Side-chain swaps in a minibinder against riboflavin synthase

The starting design is a helical minibinder of 71 residues, modelled with its first and fourth helices and the loop before the fourth lying against riboflavin synthase. All structures and outcomes described here are computed predictions, not measurements, and real binding may differ.

Target sequence: MIKVGICDTTFARYDMGGAAIDEIKKHATGIKIIRRTVPGIKDLPVACKKLIEEEGCEMVMALGMPGPEEKDKVCAHEASTGLIQAQLMTNTHILEVFVHEDEEDDPEDLKVLADNRAREHAQNLIMMLFRPERLTRDAGMGMREGKPDVGPL

Starting binder sequence: QEYTEEEEELIKQFAFLGMSPEEIEALFAAIRAGNLEEARAFIRKLDIEPRFREQYLAIIERLVAQQRRAQ

The predicted pose of the binder on its target:
């Protein structure tokens, strides 16, 4: 059984971590989920690093819902940069799943978007763990997460 | 055909991992017949990393053993 980390935030307005866990369990066996919840997205890099180094997670999902303001988009960029650094420091994938609050105007559409994006990244996590050579065969096919695939050029 | 909750979950997982509906049907027919080597062959053909293939093999072996005891 391998360990997968799920790190989400209380700031997020949808349970993206729960959606990701549900999707992993639906589509794979042999995965142990270790979940950690932090207050905000700038807390995610350290928490993910700890999941890798202290809990032995082989892959982690970092999920958040940054606010709609320009300052929130700057904060999201800082968090994303920290997640890339944590990946390089640990030589381990951390799949970032951010949904900005202004990506949809209607709250129900935003909820659907957040749910879909979390679940598509969870499927991606399974593919990266279980079927890395299948991902190579799909190179250049315009695969999308949370949206329909667009196909190759 | 009636599937247990565990078997229903496995069907979803095998479909996601690239097994066709026809292959899934044939796999469960092999399990019901107690045909261990035929059931193993379907799992060995899955294009997934060996360590996860081994986990599915162990599950399939248990299911076949359960079927043989019921016969």
């Amino acid at each position: 059984m391998i360990k997968v980390g799920i790190c989400d935030t209380t700031f997020a307005r949808y349970d993206m971590g729960g959606a990701a866990i549900d999707e992993i369990k639906k589509h794979a066996t042999g995965i142990k989920i270790i979940r950690r919840t932090v207050p905000g997205i700038k807390d995610l890099p350290v928490a993910c690093k700890k999941l890798i180094e202290e809990e032995g997670c082989e892959m982690v999902m970092a999920l958040g819902m940054p606010g709609p303001e320009e300052k929130d988009k700057v904060c999201a960029h800082e968090a994303s940069t920290g997640l890339i650094q944590a990946q390089l420091m640990t030589n381990t994938h951390i799949l970032e799943v951010f949904v900005h609050e202004d990506e949809e105007d209607d709250p129900e559409d935003l909820k659907v978007l957040a749910d879909n994006r979390a679940r598509e990244h969870a499927q991606n996590l399974i593919m990266m763990l279980f079927r890395p050579e299948r991902l190579t065969r799909d190179a250049g096919m315009g695969m999308r997460e949370g949206k329909p695939d667009v196909g190759p050029l | 055909q009636e599937y247990t909750e565990e078997e229903e979950e496995l069907i979803k997982q095998f479909a996601f991992l690239g097994m066709s509906p026809e292959e899934i049907e044939a796999l469960f027919a092999a399990i019901r017949a107690g045909n261990l080597e035929e059931a193993r062959a379907f799992i060995r053909k899955l294009d997934i990393e060996p360590r996860f293939r081994e986990q599915y093999l162990a599950i399939i072996e248990r299911l076949v053993a359960q079927q043989r005891r019921a016969q």

On binder helix 1, Q13 rests against target H27 and A28 and hydrogen-bonds to the backbone of target T29. Binder F16 lies among target H27, Q123, I126 and M127, and binder L17 meets target F130. The binder loop from D47 to E49 follows target F130 to P132. On helix 4, binder R51 pairs with target E58, binder F52 covers target I2, L129 and F130, and binder Y56 sits against target T29. Each step modifies the current lead, the best design so far.

1. D47E/I48T probably binds far more loosely than the starting design. Binder D47 normally forms salt bridges with target R131 and R137, while binder I48 lies against target F130 and R131. The variant cannot be placed reliably. A longer acid may miss the arginines, and threonine offers less nonpolar surface, but the two effects cannot be separated.

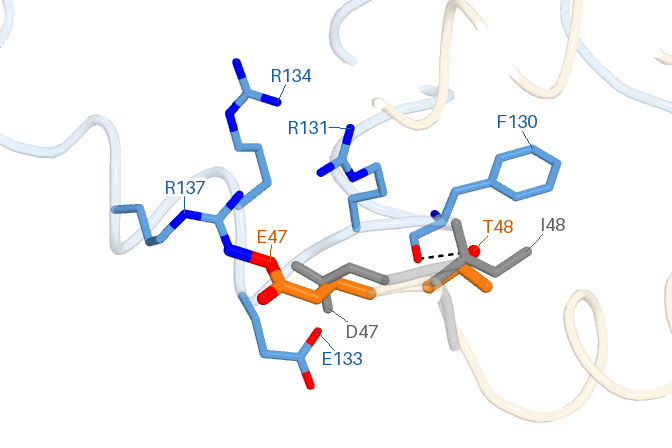
D47E/I48T beside target F130, R131, E133, R134 and R137, with old side chains gray, new ones orange and target residues blue. In every panel, a dashed line is a polar contact in that particular model; only those that persist from model to model count as bonds in the text.

2. For the K12V variant, predicted affinity stays about level, and the lead is unchanged. Lysine and valine both only graze target K26 and H27 from helix 1, so neither appears to contribute much directly.

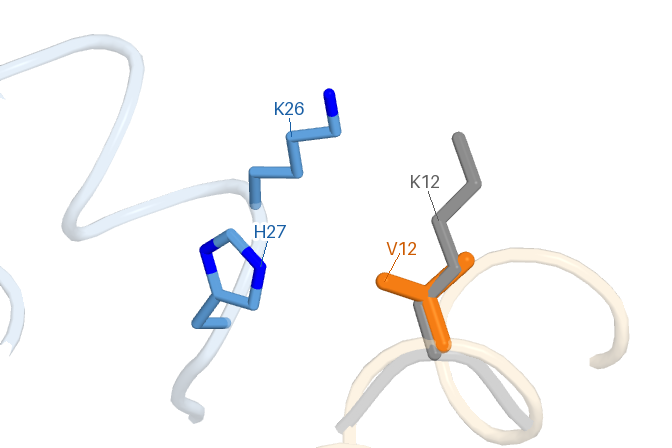
K12V next to target K26 and H27.

3. With R51N in place, the target is expected to be engaged far less well. The binder's arginine reaches from helix 4 to lie on target I2 and form a salt bridge with target E58. Asparagine is shorter and uncharged, which may explain why no dependable binding arrangement emerges.

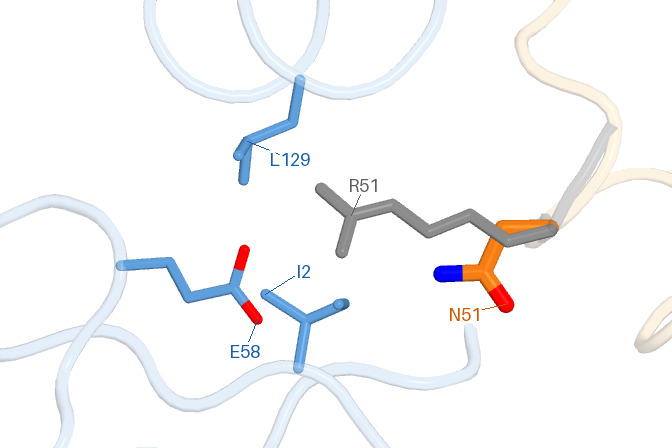
R51N with target I2, E58 and L129.

4. The model suggests that I59V leaves affinity lower than before. Binder I59, on helix 4, just reaches target T29, whereas valine, one carbon smaller, keeps no consistent contact. Even this marginal touch may matter, or the isoleucine may support the binder's own packing.

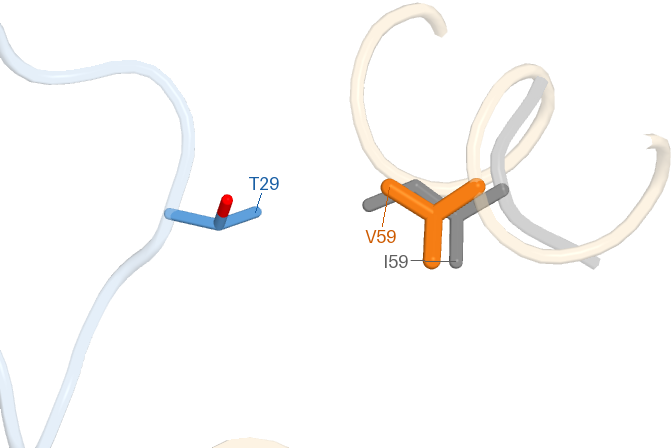
I59V near target T29.

5. E49V/I59V is a predicted loss for binding. In the binder loop, valine keeps the glutamate's backbone hydrogen bond with target F130 and its packing against target F130 and P132. Binder L17 gains contact with target R131, but position 59 again loses target T29. Since I59V is unfavorable alone, the decline need not come from E49V.

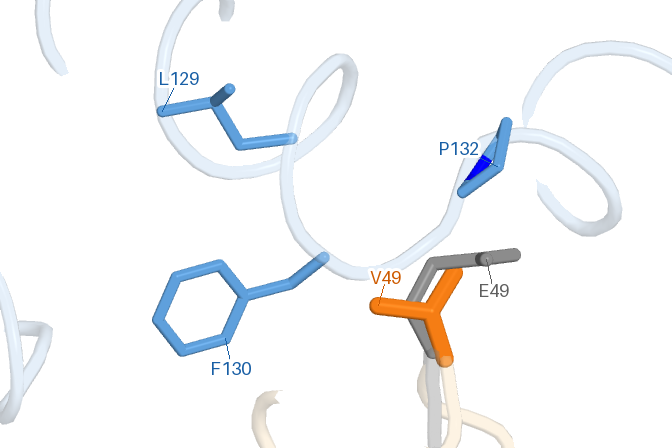
E49V beside target L129, F130 and P132.

6. E9Y/Q13M is predicted to bind more loosely than the current lead, and its placement is uncertain. On helix 1, binder E9 only skims target K25 and K26, while binder Q13 bonds to the backbone of target T29. Methionine lacks the amide for that bond, a plausible cause, although the bulky tyrosine may also contribute.

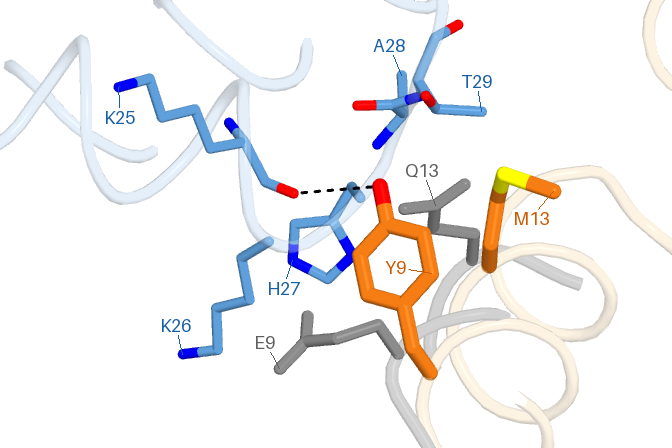
E9Y/Q13M along target K25, K26, H27, A28 and T29.

7. For the Y56S variant, computed affinity falls steeply. The tyrosine on helix 4 both rests on target T29 and hydrogen-bonds to its backbone. Serine retains a hydroxyl but probably cannot carry it across the same distance, and the model finds no convincing complex.

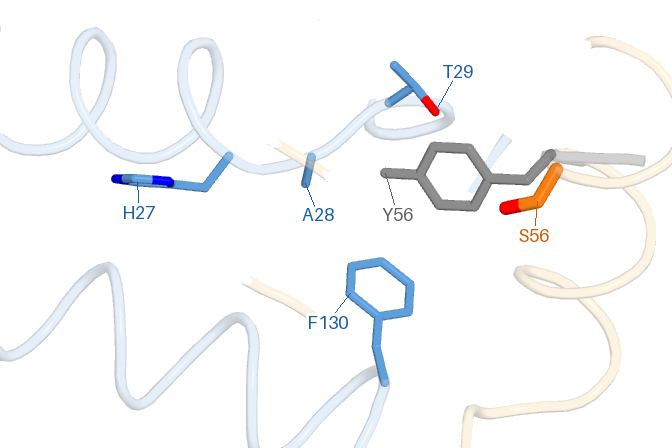
Y56S with target H27, A28, T29 and F130.

8. With K12G/R32Q in place, the target is predicted to be engaged better, and this design becomes the current lead. Glycine grazes target K26 and H27 much as lysine does, and binder position 32, on helix 2, has no lasting target contact in either form. Binder Q13 gains a hydrogen bond to the backbone of target A28, perhaps through a small adjustment of helix 1. Neither swap can be credited alone.

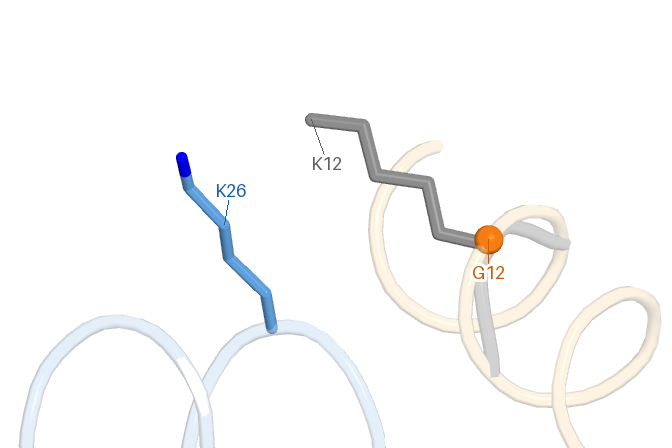
K12G beside target K26.

9. The model suggests that F16M/Y56F leaves affinity far lower, with no well-defined pose. Methionine replaces the flat ring that lies among target H27, Q123, I126 and M127, while phenylalanine at binder position 56 lacks the hydroxyl that bonds to target T29. Both replacements are hydrophobic, so that property alone seems insufficient at one or both sites.

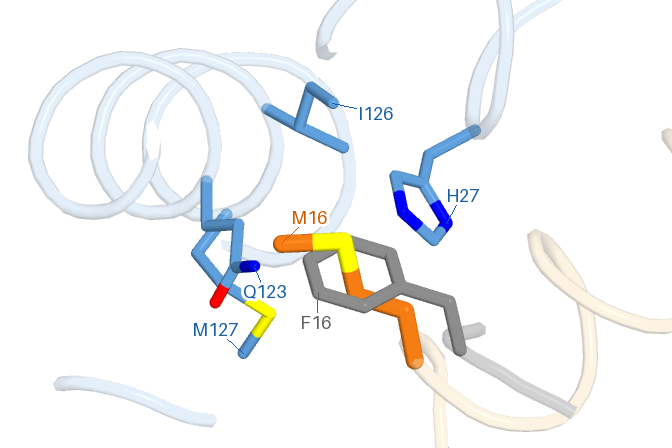
F16M among target H27, Q123, I126 and M127.

10. D47N/R51E is a large predicted loss for binding. The first swap removes the charge facing target R131 and R137, and the second puts an acid opposite target E58. The binder no longer docks with any certainty, consistent with a need for complementary charges at these sites.

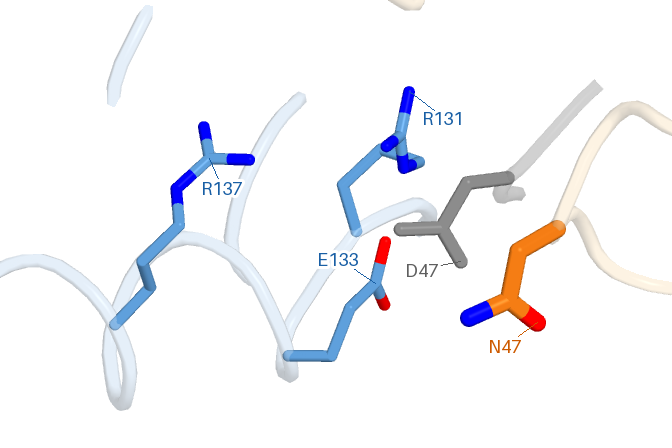
D47N near target R131, E133 and R137.

11. F42L/Q55V is expected to bind more tightly than the current lead, and both swaps are carried forward. Binder position 42, on helix 3, makes no regular target contact before or after. On helix 4, binder Q55 gives up a hydrogen bond to the backbone of target G30, and valine only brushes target T29 and G30. These contacts do not explain the gain, which could arise within the binder.

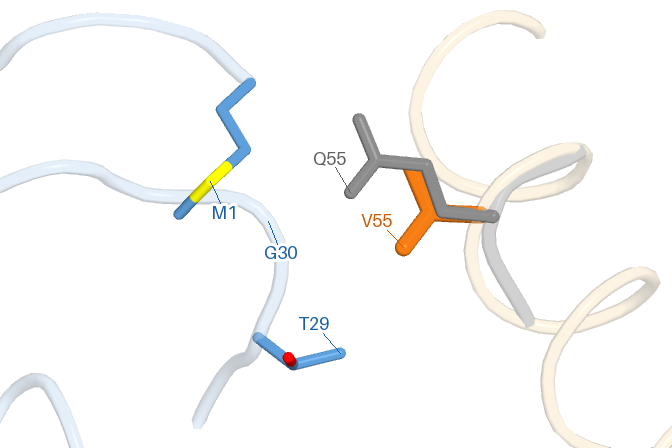
Q55V beside target M1, T29 and G30.

12. For the G12N/I59V variant, modelled affinity is about unchanged, so neither swap is kept. Asparagine bonds to the backbone of target K26, and binder Q13 picks up a bond to that of target T29, but binder position 59 loses its packing there. The added bonds may offset the cost seen for I59V in step 4.

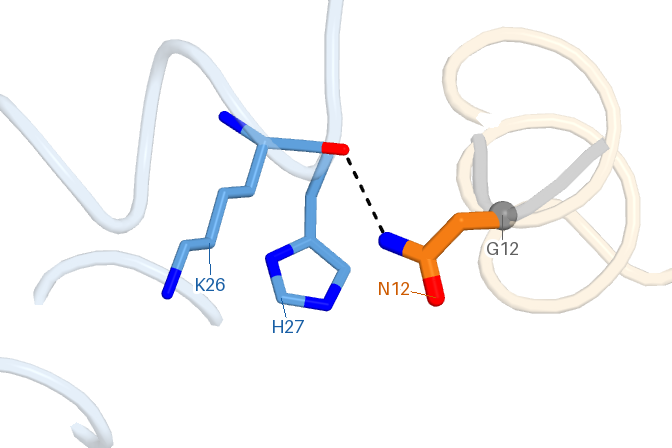
G12N with target K26 and H27.

13. With F16D/L17R in place, predicted engagement of the target is far poorer, and the binder adopts a different pose. Aspartate retains none of the phenylalanine's contacts. Arginine abandons the leucine's place against target F130 and instead hydrogen-bonds to target H27 and the backbone of target K26. Burying charges on this largely nonpolar patch is probably too costly.

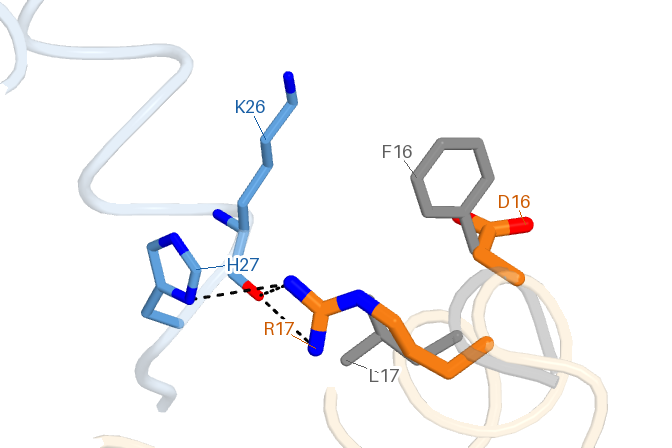
F16D/L17R near target K26 and H27, with the old binder laid onto the new pose.

14. The model suggests that G12V raises affinity, making this design the current lead. Valine lightly touches target K26 as well as H27, and binder Q13 exchanges a bond to the backbone of target K25 for one to target T29. Valine may steady helix 1 relative to flexible glycine. It only matches lysine in step 2, so its benefit appears to depend on what it replaces or on the accompanying swaps.

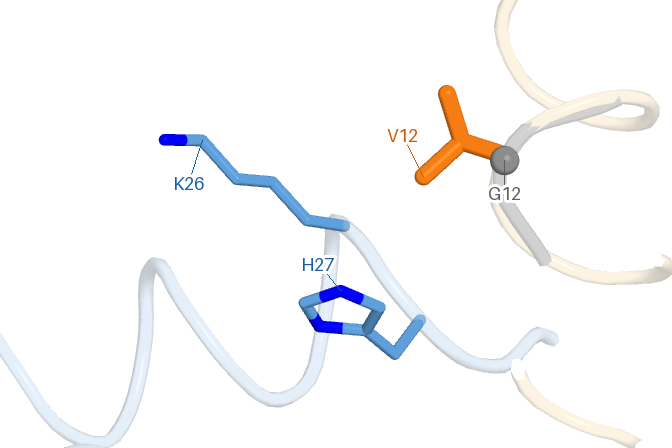
G12V next to target K26 and H27.

15. Q13F/G18I is computed to be a severe loss for binding, and the variant has no trustworthy placement. Phenylalanine cannot reproduce the glutamine's bond to target T29. Binder G18 sits in a loop just within reach of target R131, where isoleucine could crowd the target or strain the turn. Either swap might be responsible.

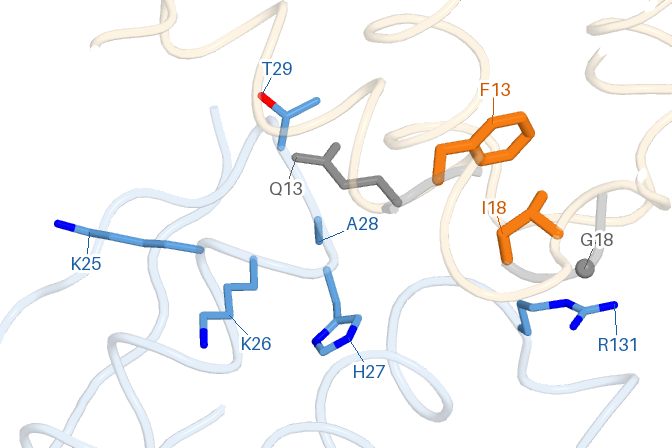
Q13F/G18I near target K25 to T29 and R131, with the variant laid onto the earlier design's pose.

16. V12E/I48L is predicted to bind much more loosely than the current lead. Glutamate settles against target K26 and H27, but leucine loses target F130 and holds only target R131. Binder D47 loses its backbone bond and salt bridge to that arginine, and binder Q13 its bond to target T29. New contacts from helix 4 to target I2, G30 and I31 apparently do not compensate. The binder seems to shift, though either swap could drive this.

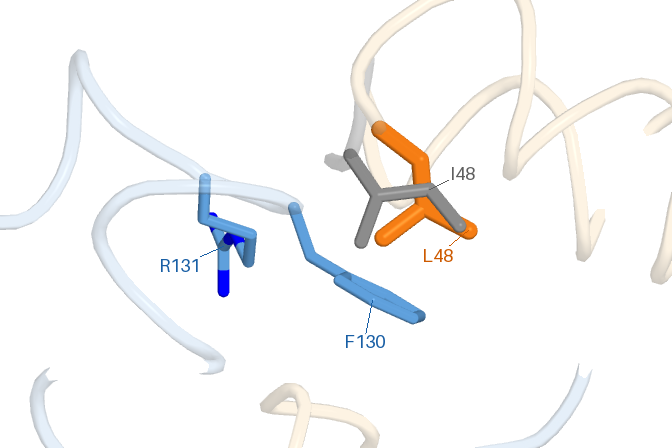
I48L beside target F130 and R131.

17. For the D47T variant, expected affinity drops sharply. The backbone hydrogen bond to target R131 survives, but the salt bridges to target R131 and R137 disappear. This single swap suggests that pairing with the arginines is worth much more than relieving any repulsion from nearby target E133.

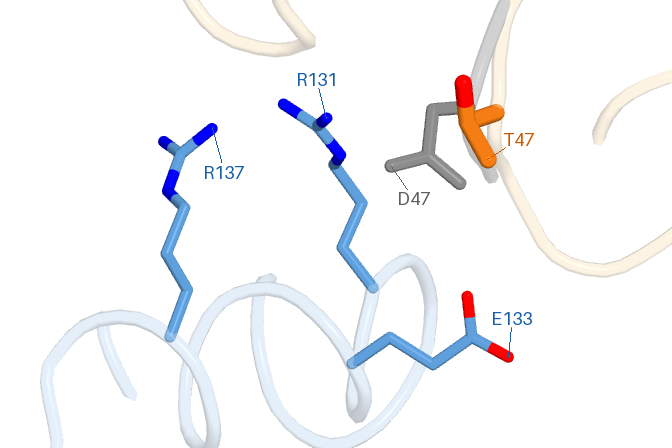
D47T with target R131, E133 and R137.

18. With E49D in place, the modelled hold on the target is far weaker. Aspartate keeps the charge, as well as the backbone bond and packing with target F130, but no longer reaches target P132. Binder D47 also loses its salt bridge to target R131, and binder I48 its contact with target F130. Helix 4 gains the same contacts as in step 16, suggesting that the shorter side chain unsettles the loop in a similar way.

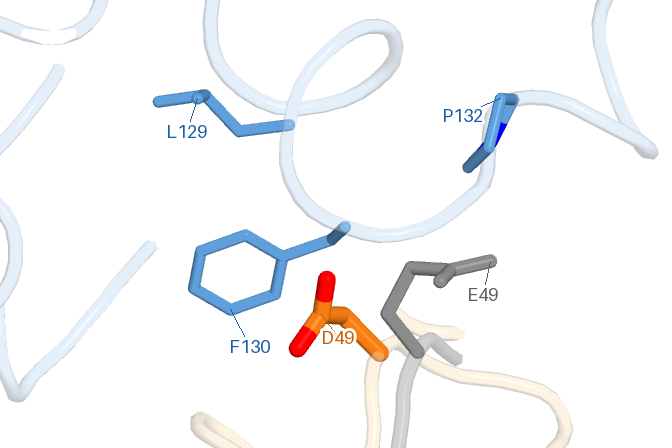
E49D near target L129, F130 and P132.

19. The model suggests that F16I/Y56F leaves affinity far below that of the current lead, and it cannot settle on a complex. Branched isoleucine may fit poorly where the ring meets target H27, Q123, I126 and M127. As in step 9, however, the hydroxyl of binder Y56 is also missing and could account for both results.

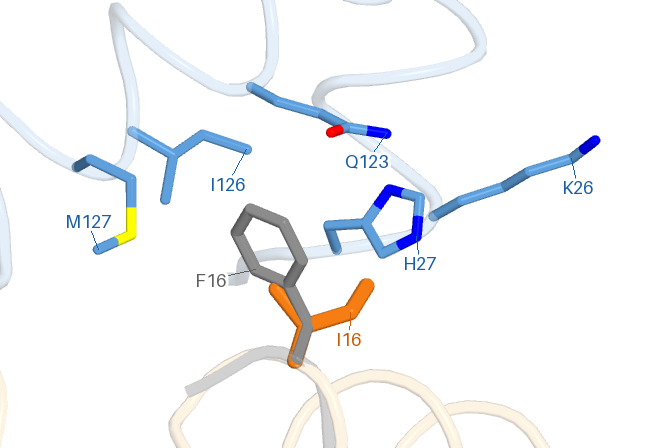
F16I with target K26, H27, Q123, I126 and M127, the variant laid onto the earlier design's pose.

The best design overall is that of step 14, which differs from the start by K12V/R32Q/F42L/Q55V. It is predicted to bind far better than the starting design, through a confidently modelled interface whose main contacts are almost unchanged.

Final binder sequence: QEYTEEEEELIVQFAFLGMSPEEIEALFAAIQAGNLEEARALIRKLDIEPRFREVYLAIIERLVAQQRRAQ

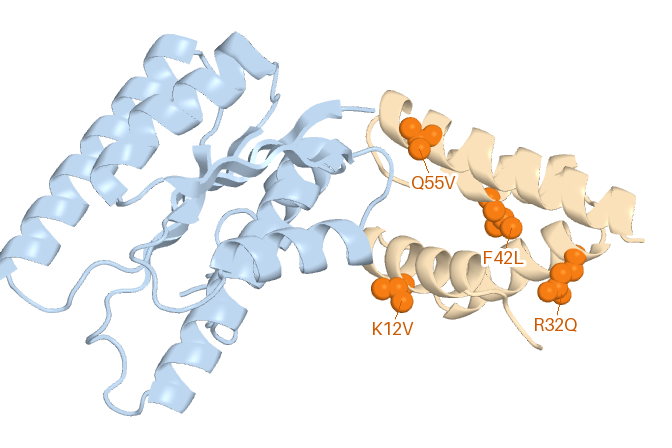
The final complex, with the target pale blue, the binder pale orange and the side chains that differ from the start shown as orange spheres.

The predictions favor a nonpolar center flanked by matched charges. Binder F16 supplies a ring against target H27, Q123, I126 and M127, while binder L17, I48 and F52 gather around target F130. Support for these particular side chains is indirect, since binder F52 is never varied and the others change only in paired swaps. Single swaps argue more directly for the binder's aspartate at 47 facing target R131 and R137, its arginine at 51 facing target E58, and its tyrosine at 56 reaching target T29. They also favor isoleucine over valine at binder position 59, and glutamate over aspartate at 49, where reaching target P132 seems to matter. Binder Q13 appears best kept as an amide that can bond to the target backbone.

The predictions disfavor charges in the nonpolar center, removal of the salt bridges and shortening of the side chains that span the interface, and even conservative swaps in the binder loop from 47 to 49 carry risk. The predicted gains come from swaps at the rim or away from the target, with the central residues left intact.